# Mutations at the interface of a nanobody and a nucleotidyltransferase domain

The target was a polymerase beta nucleotidyltransferase domain-containing protein from the Bacteroidota/Chlorobiota group.

Target sequence: MDKIINIAINQYISLIKHSHKGIEKVILFGSYAKNNERQDSDIDIALIFDKLNENDKFDMQVQLMMLASKVDTRIEPHPFSKADYNSNTPFINEIKKTGIEIIA

Starting nanobody, numbered sequentially along the chain: QWQLVESGGGLVQAGGSLRLSCTASGFTSNFNGMGWYRQTAGNEREWVAFIPRSGFTRYADSVEGRFTISRDNAKNTVYLQMNSLKPEDTAVYYCAAVRISSGDDLAYYYWGQGTPVTVSS

Modelled complex:
Amino acid sequence: MDKIINIAINQYISLIKHSHKGIEKVILFGSYAKNNERQDSDIDIALIFDKLNENDKFDMQVQLMMLASKVDTRIEPHPFSKADYNSNTPFINEIKKTGIEIIA
Amino acid sequence: QWQLVESGGGLVQAGGSLRLSCTASGFTSNFNGMGWYRQTAGNEREWVAFIPRSGFTRYADSVEGRFTISRDNAKNTVYLQMNSLKPEDTAVYYCAAVRISSGDDLAYYYWGQGTPVTVSS
């Protein structure tokens, strides 16, 4: 994995953990997790919250994107509740199958 | 100036389908994402679906598996395909868009005027 990308990801994780509580897992997925990224590819990061209400998901998405803009505009956050992450939707199954959990 | 214009709403029988469209015009920048909300009388707006620039779509639990959001970036248009409609899907549907200004703490939210959907039993 590119050293510059790793620095950006670690800076972002530090920032979101200071701004938000209850993040249980952070998972890199998408093109960067599959090693098929292009120069302008998004850095897709799943964030699993212990609690996240349905009506709060869009506002959480936006708050996380605002924090991403301070670090690297390629970062695209994807908030999920623990219940979402325990589901069998195709999207969640793809994240579980191809994602790389980031321990920070 | 700028507009988000919804279309495709109407009256439909339970079990039927509708396709909503939302076209953005007069904007000088790309959006970070677009989505749909809905509102019934006397209630707060409820999030329905979101498509970020990456294309990884997201749905409220109540519509997952029945609704599909998609977009045409060339036309600045987002679509909501609504299948297996239920009377509880009756609402005014609003298109929403968000733009994040790089390097500051500002998110700009844009809303359409809404398109009514009625699902009869």

All structures and outcomes were computed rather than measured, and real binding may differ.

## The CDR2 and CDR3 contacts

The first step combined Pro52→Ala in the binder's CDR2 with Ala107→Pro in CDR3, and predicted affinity turned out much higher. Ala107 had rested against target Met66, whereas Pro107 also reached Val62, plausibly covering this hydrophobic helical surface better while stiffening the loop. Ala52 kept little of the former proline's contact with target Glu76. Elsewhere, binder Trp47 gained a backbone hydrogen bond to target Asn55, and binder Ala96 met target Phe58, while the binder's Asn32 and Arg53 lost contacts. Neither mutation could be credited alone. Both were retained in the reference, the best design so far, on which each new step was built.

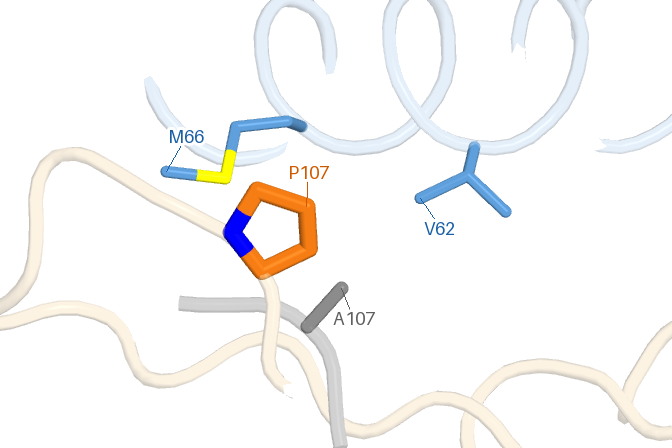
Ala107→Pro, with the old side chain in gray, the new one in orange, and target Val62 and Met66 in blue. Dashes in these pictures mark polar contacts in a single prediction; the discussion ignores those that don't recur across predictions.

Ile100→Val made the binder far inferior to the reference in predicted binding. Valine still lay against target Met65 and Met66, and binder Asp104 gained a backbone hydrogen bond to target Lys70, but binder Ala96 left target Phe58. The shorter side chain may have fitted the methionines less snugly, although the contacts hardly explained so large a loss.

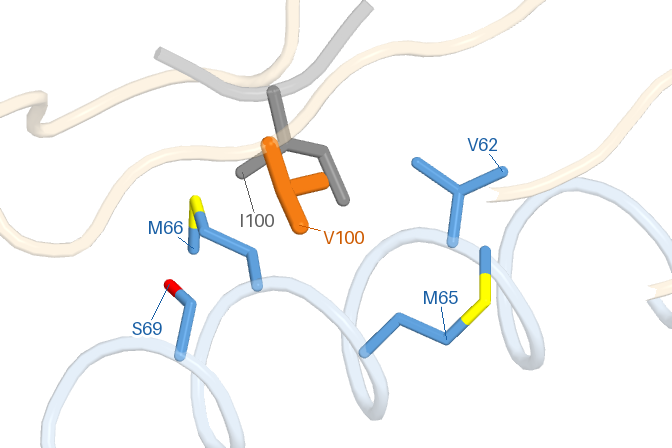
Ile100→Val beside target Val62, Met65, Met66 and Ser69.

When Arg58→Val was modeled in CDR2, the complex was strongly destabilized. Despite lying near the positive charge of target Lys57, the arginine had engaged the target through a salt bridge to Asp84, a hydrogen bond to the Pro79 backbone and packing against Phe80. Valine offered neither polar interaction, and the variant could not be placed reliably.

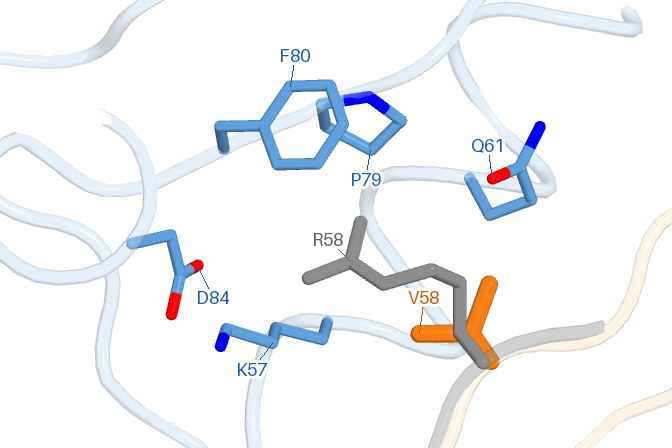
Arg58→Val, superimposed on the reference pose, near target Lys57, Pro79, Phe80 and Asp84.

With Val98→Phe and Ile100→Met together, binding was expected to be much poorer. Phe98 kept the valine's contacts with target Phe58 and Val62 and added Met65, while Met100, like isoleucine, lay against target Met65 and Met66. Binder Ala96 again lost target Phe58. Replacing compact, β-branched residues may have disturbed the fit despite the added contact.

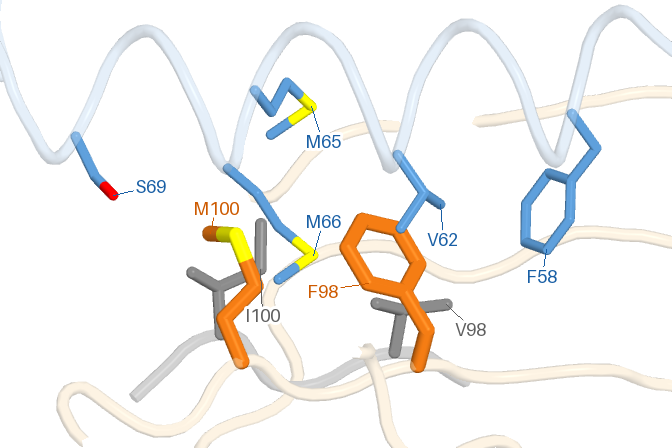
Val98→Phe and Ile100→Met facing target Phe58, Val62, Met65 and Met66.

## Around the target's Phe58 and Lys57

Predicted affinity following Phe50→Val and Leu106→Ile was much lower. Binder Phe50 had packed against target Phe58 and Gln61, whereas Leu106 had only grazed target Met66. No dependable arrangement emerged for the variant, but the old contacts pointed to the missing aromatic ring as the likelier cause.

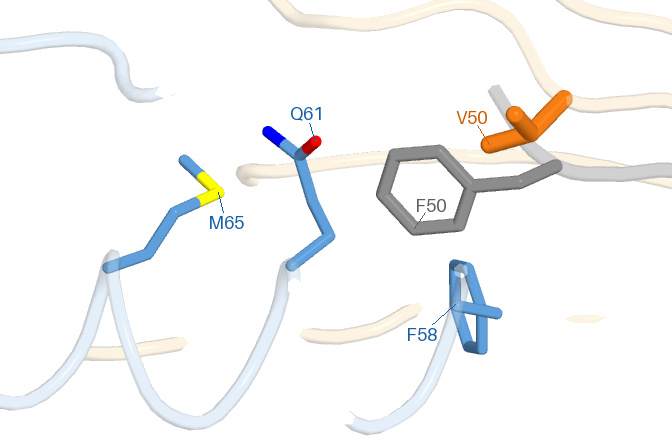
Phe50→Val beside target Phe58, Gln61 and Met65.

Gly33→Ala and Ser102→Ala yielded a binder predicted to be superior to the reference. In CDR1, Gly33 had made no stable contact, but the new methyl group reached target Phe58, even as binder Ala96 and Tyr109 lost touch with that ring. Position 102 had no lasting contact before or after. Filling a small space beside the ring was thus a plausible, though unisolated, explanation. Both mutations entered the reference.

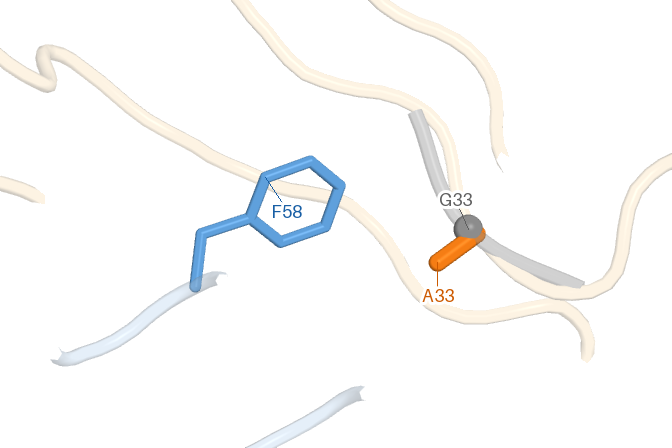
Gly33→Ala beside target Phe58.

Modeling Ser54→Leu with Arg58→Phe greatly destabilized the complex. Leucine removed the hydroxyl that had hydrogen-bonded to target Glu76, and phenylalanine could not reproduce the arginine's bonds to target Pro79 and Asp84. The binding mode became uncertain, perhaps because both mutations presented hydrocarbon to polar partners.

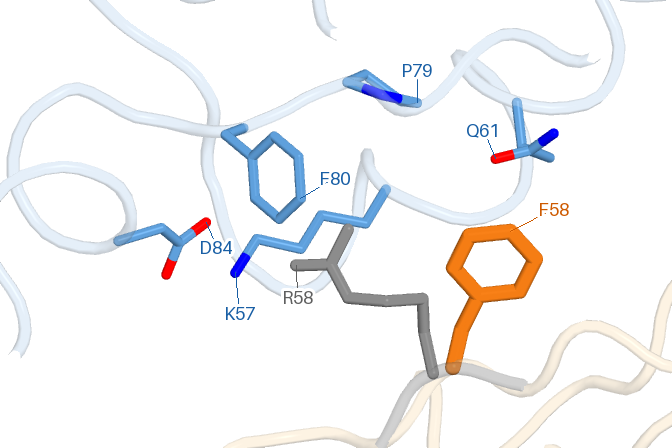
Arg58→Phe, overlaid on the reference pose, among target Lys57, Pro79, Phe80 and Asp84.

With Arg58→Leu alone, binding was predicted to be far poorer. Leucine rested against target Lys57 but gave up the contacts with target Pro79, Phe80 and Asp84. Target Phe58 regained binder Tyr109 and lost binder Ala33. Relieving the repulsion from the lysine apparently did not compensate for the missing polar bonds.

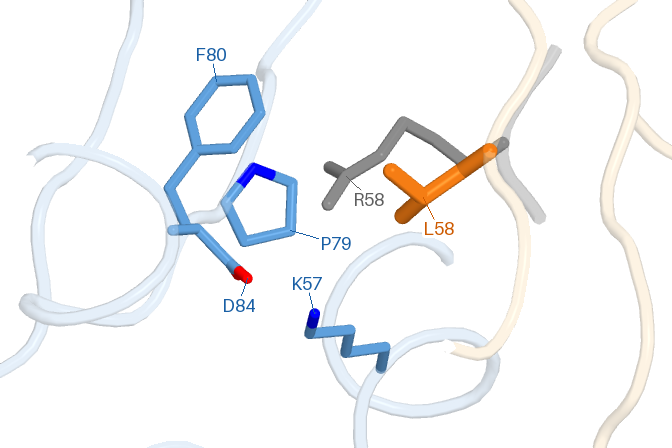
Arg58→Leu near target Lys57, Pro79, Phe80 and Asp84.

## The helical face and its charged flank

Computed affinity following Leu106→Ile was essentially unchanged, and the reference was kept. Both isomers merely brushed target Met66, as befitted a peripheral position. This strengthened the inference that Phe50→Val had caused the loss when the two mutations were paired.

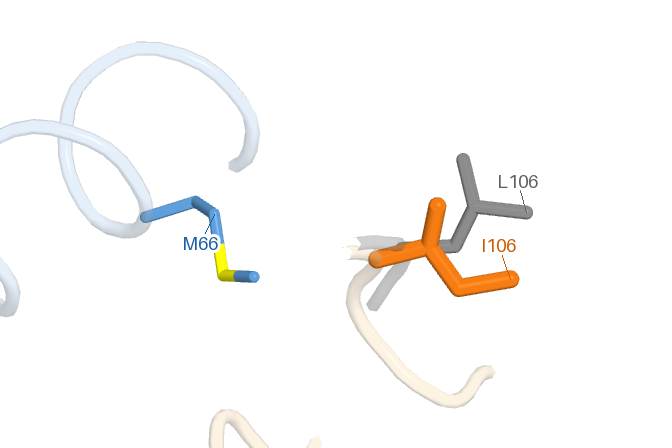
Leu106→Ile beside target Met66.

Asp105→Ser and Tyr109→Phe left the binder markedly inferior to the reference in modeled binding. Asp105 had only skimmed target Met66 and Lys70, while Tyr109 had packed against target Val62 and hydrogen-bonded to Asp59. Losing the tyrosine hydroxyl, the negative charge or both may have mattered, but no trustworthy pose was available to distinguish them.

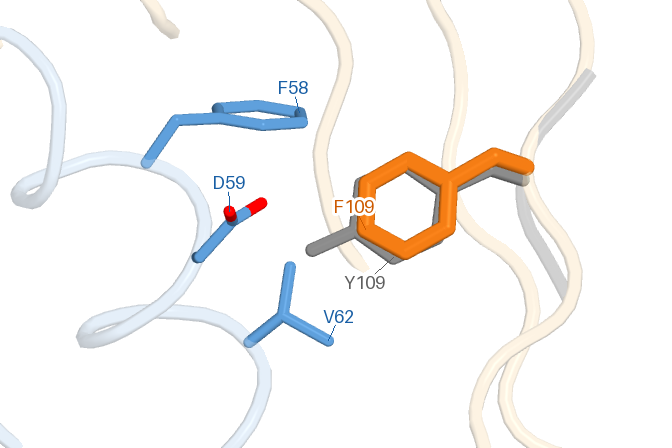
Tyr109→Phe facing target Phe58, Asp59 and Val62.

When Arg58→Ile was modeled, the complex was severely destabilized. The binder's position was poorly defined, and isoleucine, like valine and leucine, had no group to replace the arginine's bonds to target Pro79 and Asp84. Hydrophobic character, more than any particular shape, appeared to be the difficulty.

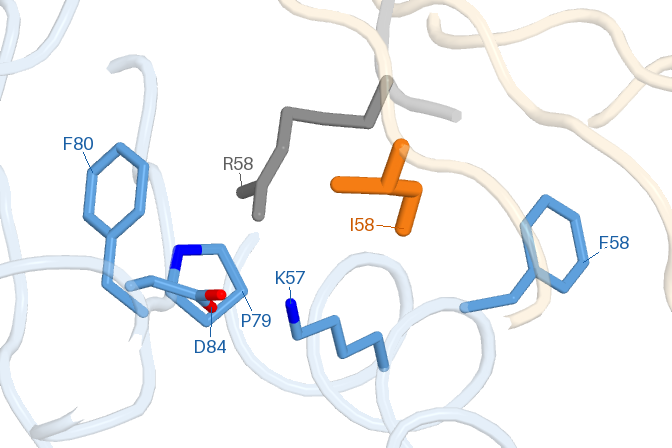
Arg58→Ile among target Lys57, Phe58, Pro79, Phe80 and Asp84.

With Asn32→Phe and Arg58→Phe, binding was expected to be much weaker. Asn32 had been in marginal contact with target Met65, and neither new ring could be located with confidence. Removing the arginine's polar bonds may have been sufficient, so the effect of Phe32 remained unknown.

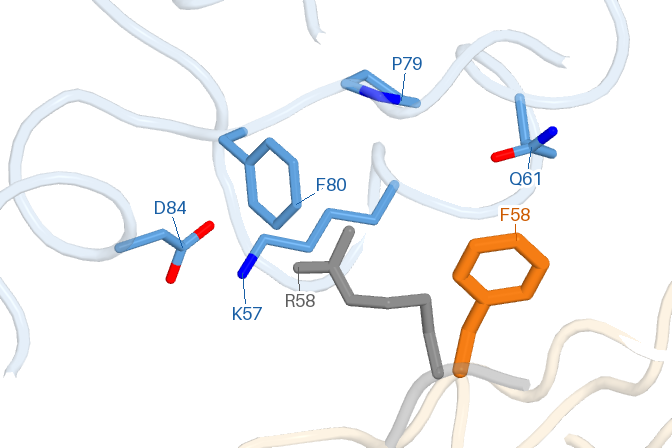
Arg58→Phe, laid onto the reference pose, near target Lys57, Gln61, Pro79, Phe80 and Asp84.

Predicted affinity after Ile100→Val and Tyr109→Arg turned out far lower. The first mutation, already unfavorable alone, shortened a side chain facing target Met65 and Met66. The second removed the phenol that had contacted target Val62 and Asp59. Arginine might in principle have paired with that aspartate, but no convincing complex formed.

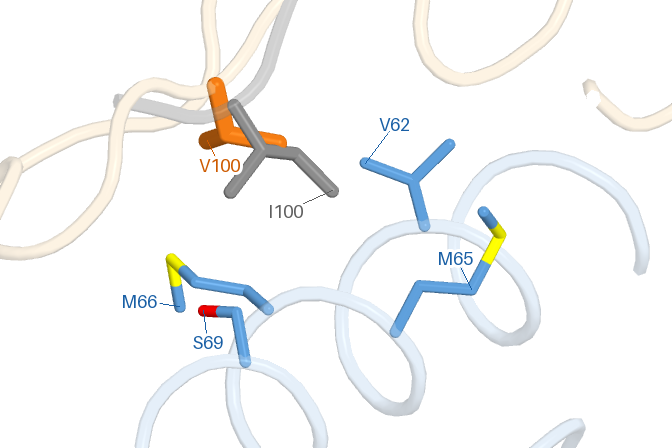
Ile100→Val, superimposed on the reference pose, beside target Val62, Met65, Met66 and Ser69.

Asn32→Met made the binder inferior to the reference in computed binding. Methionine packed against target Met65, which asparagine had scarcely reached, but binder Ile100 lost its own contact with that residue. The new interaction seemed to have displaced a more useful one.

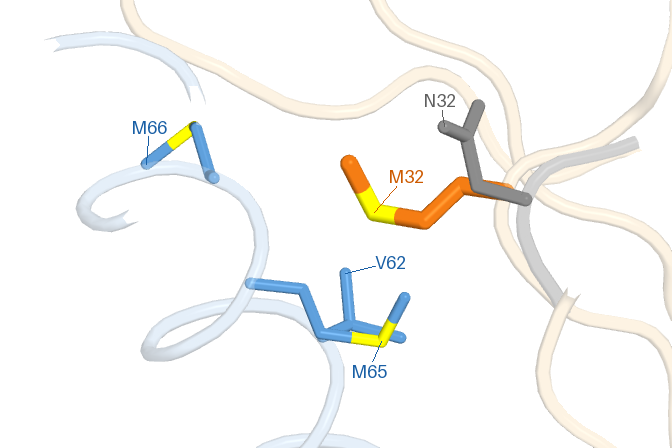
Asn32→Met near target Val62, Met65 and Met66.

When Arg58→Asp was modeled, the complex was stabilized, and the variant became the reference. Aspartate gave up the arginine's contacts with target Pro79 and Phe80 and sat near the like charge of target Asp84, but it turned the repulsion from target Lys57 into a salt bridge. Binder Trp47 also gained packing against target Glu54 and Asn55, as did binder Phe50 against target Lys57. Lying between opposite charges, this position apparently needed to pair with one of them, which no hydrophobic replacement could do.

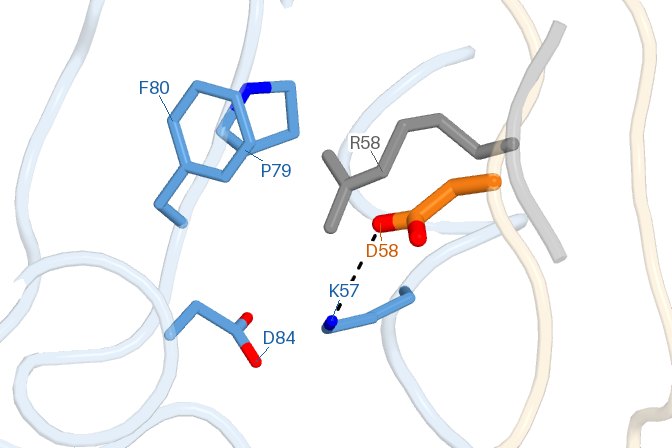
Arg58→Asp among target Lys57, Pro79, Phe80 and Asp84.

With Asp58→Arg and Asp105→Gly, binding was predicted to be much poorer. Arginine recovered its earlier contacts but again faced the like charge of target Lys57. Glycine abolished the salt bridge that Asp105 made to target Lys70 in this reference, and only grazed target Met66. Binder Trp47, Phe56 and Tyr109 also lost packing against target Asn55, Phe80 and Phe58, respectively. The loss exceeded the preceding gain, suggesting that both mutations contributed, and neither was kept.

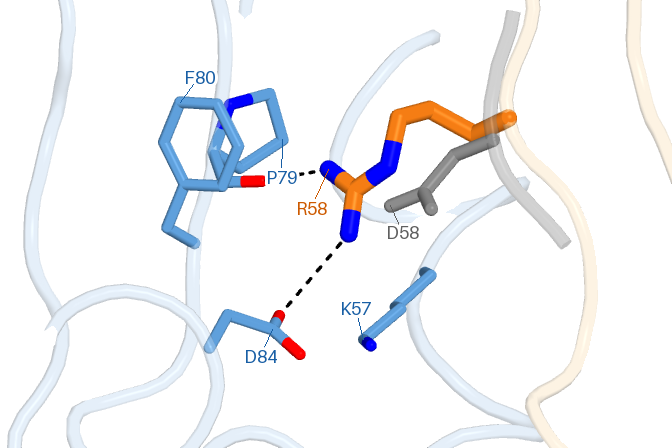
Asp58→Arg near target Lys57, Pro79, Phe80 and Asp84.

## The interface as a whole

The best design carried Gly33→Ala, Pro52→Ala, Arg58→Asp, Ser102→Ala and Ala107→Pro. It was predicted to bind far better than the starting nanobody, through a confidently modeled interface.

Final sequence: QWQLVESGGGLVQAGGSLRLSCTASGFTSNFNAMGWYRQTAGNEREWVAFIARSGFTDYADSVEGRFTISRDNAKNTVYLQMNSLKPEDTAVYYCAAVRISAGDDLPYYYWGQGTPVTVSS

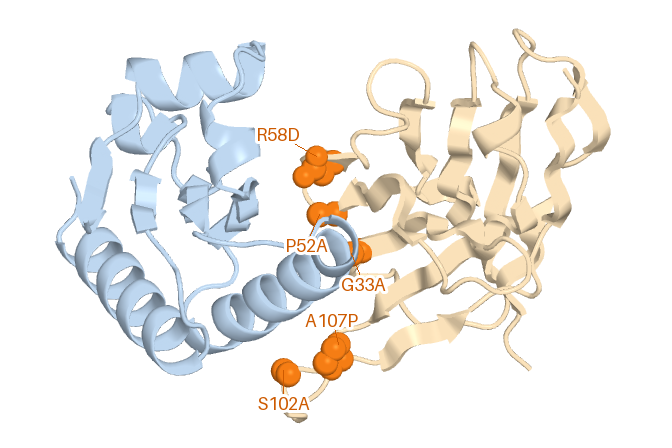
The final complex, with the target in pale blue, the binder in pale orange and the mutated side chains as orange spheres.

The predictions favored a closely fitted hydrophobic surface over the target's Phe58, Val62, Met65 and Met66. The binder surrounded the phenylalanine with aromatic Tyr37, Trp47, Phe50 and Tyr109 and with small Ala33 and Val98. Further along the helix, binder Pro107 covered the valine and Ile100 the methionines.

Around this core, the favored design supplied polar partners: binder Asp58 and Asp105 for target Lys57 and Lys70, and the hydroxyls of binder Ser54 and Tyr109 for target Glu76 and Asp59. The evidence was clearest at binder position 58, where aspartate was preferred to arginine, and arginine to every hydrophobic residue tried. The predictions also argued against shortening binder Ile100 or placing methionine at position 32 and, from paired mutations only, against enlarging Val98, shrinking Phe50 or removing the polar groups at positions 54, 105 and 109.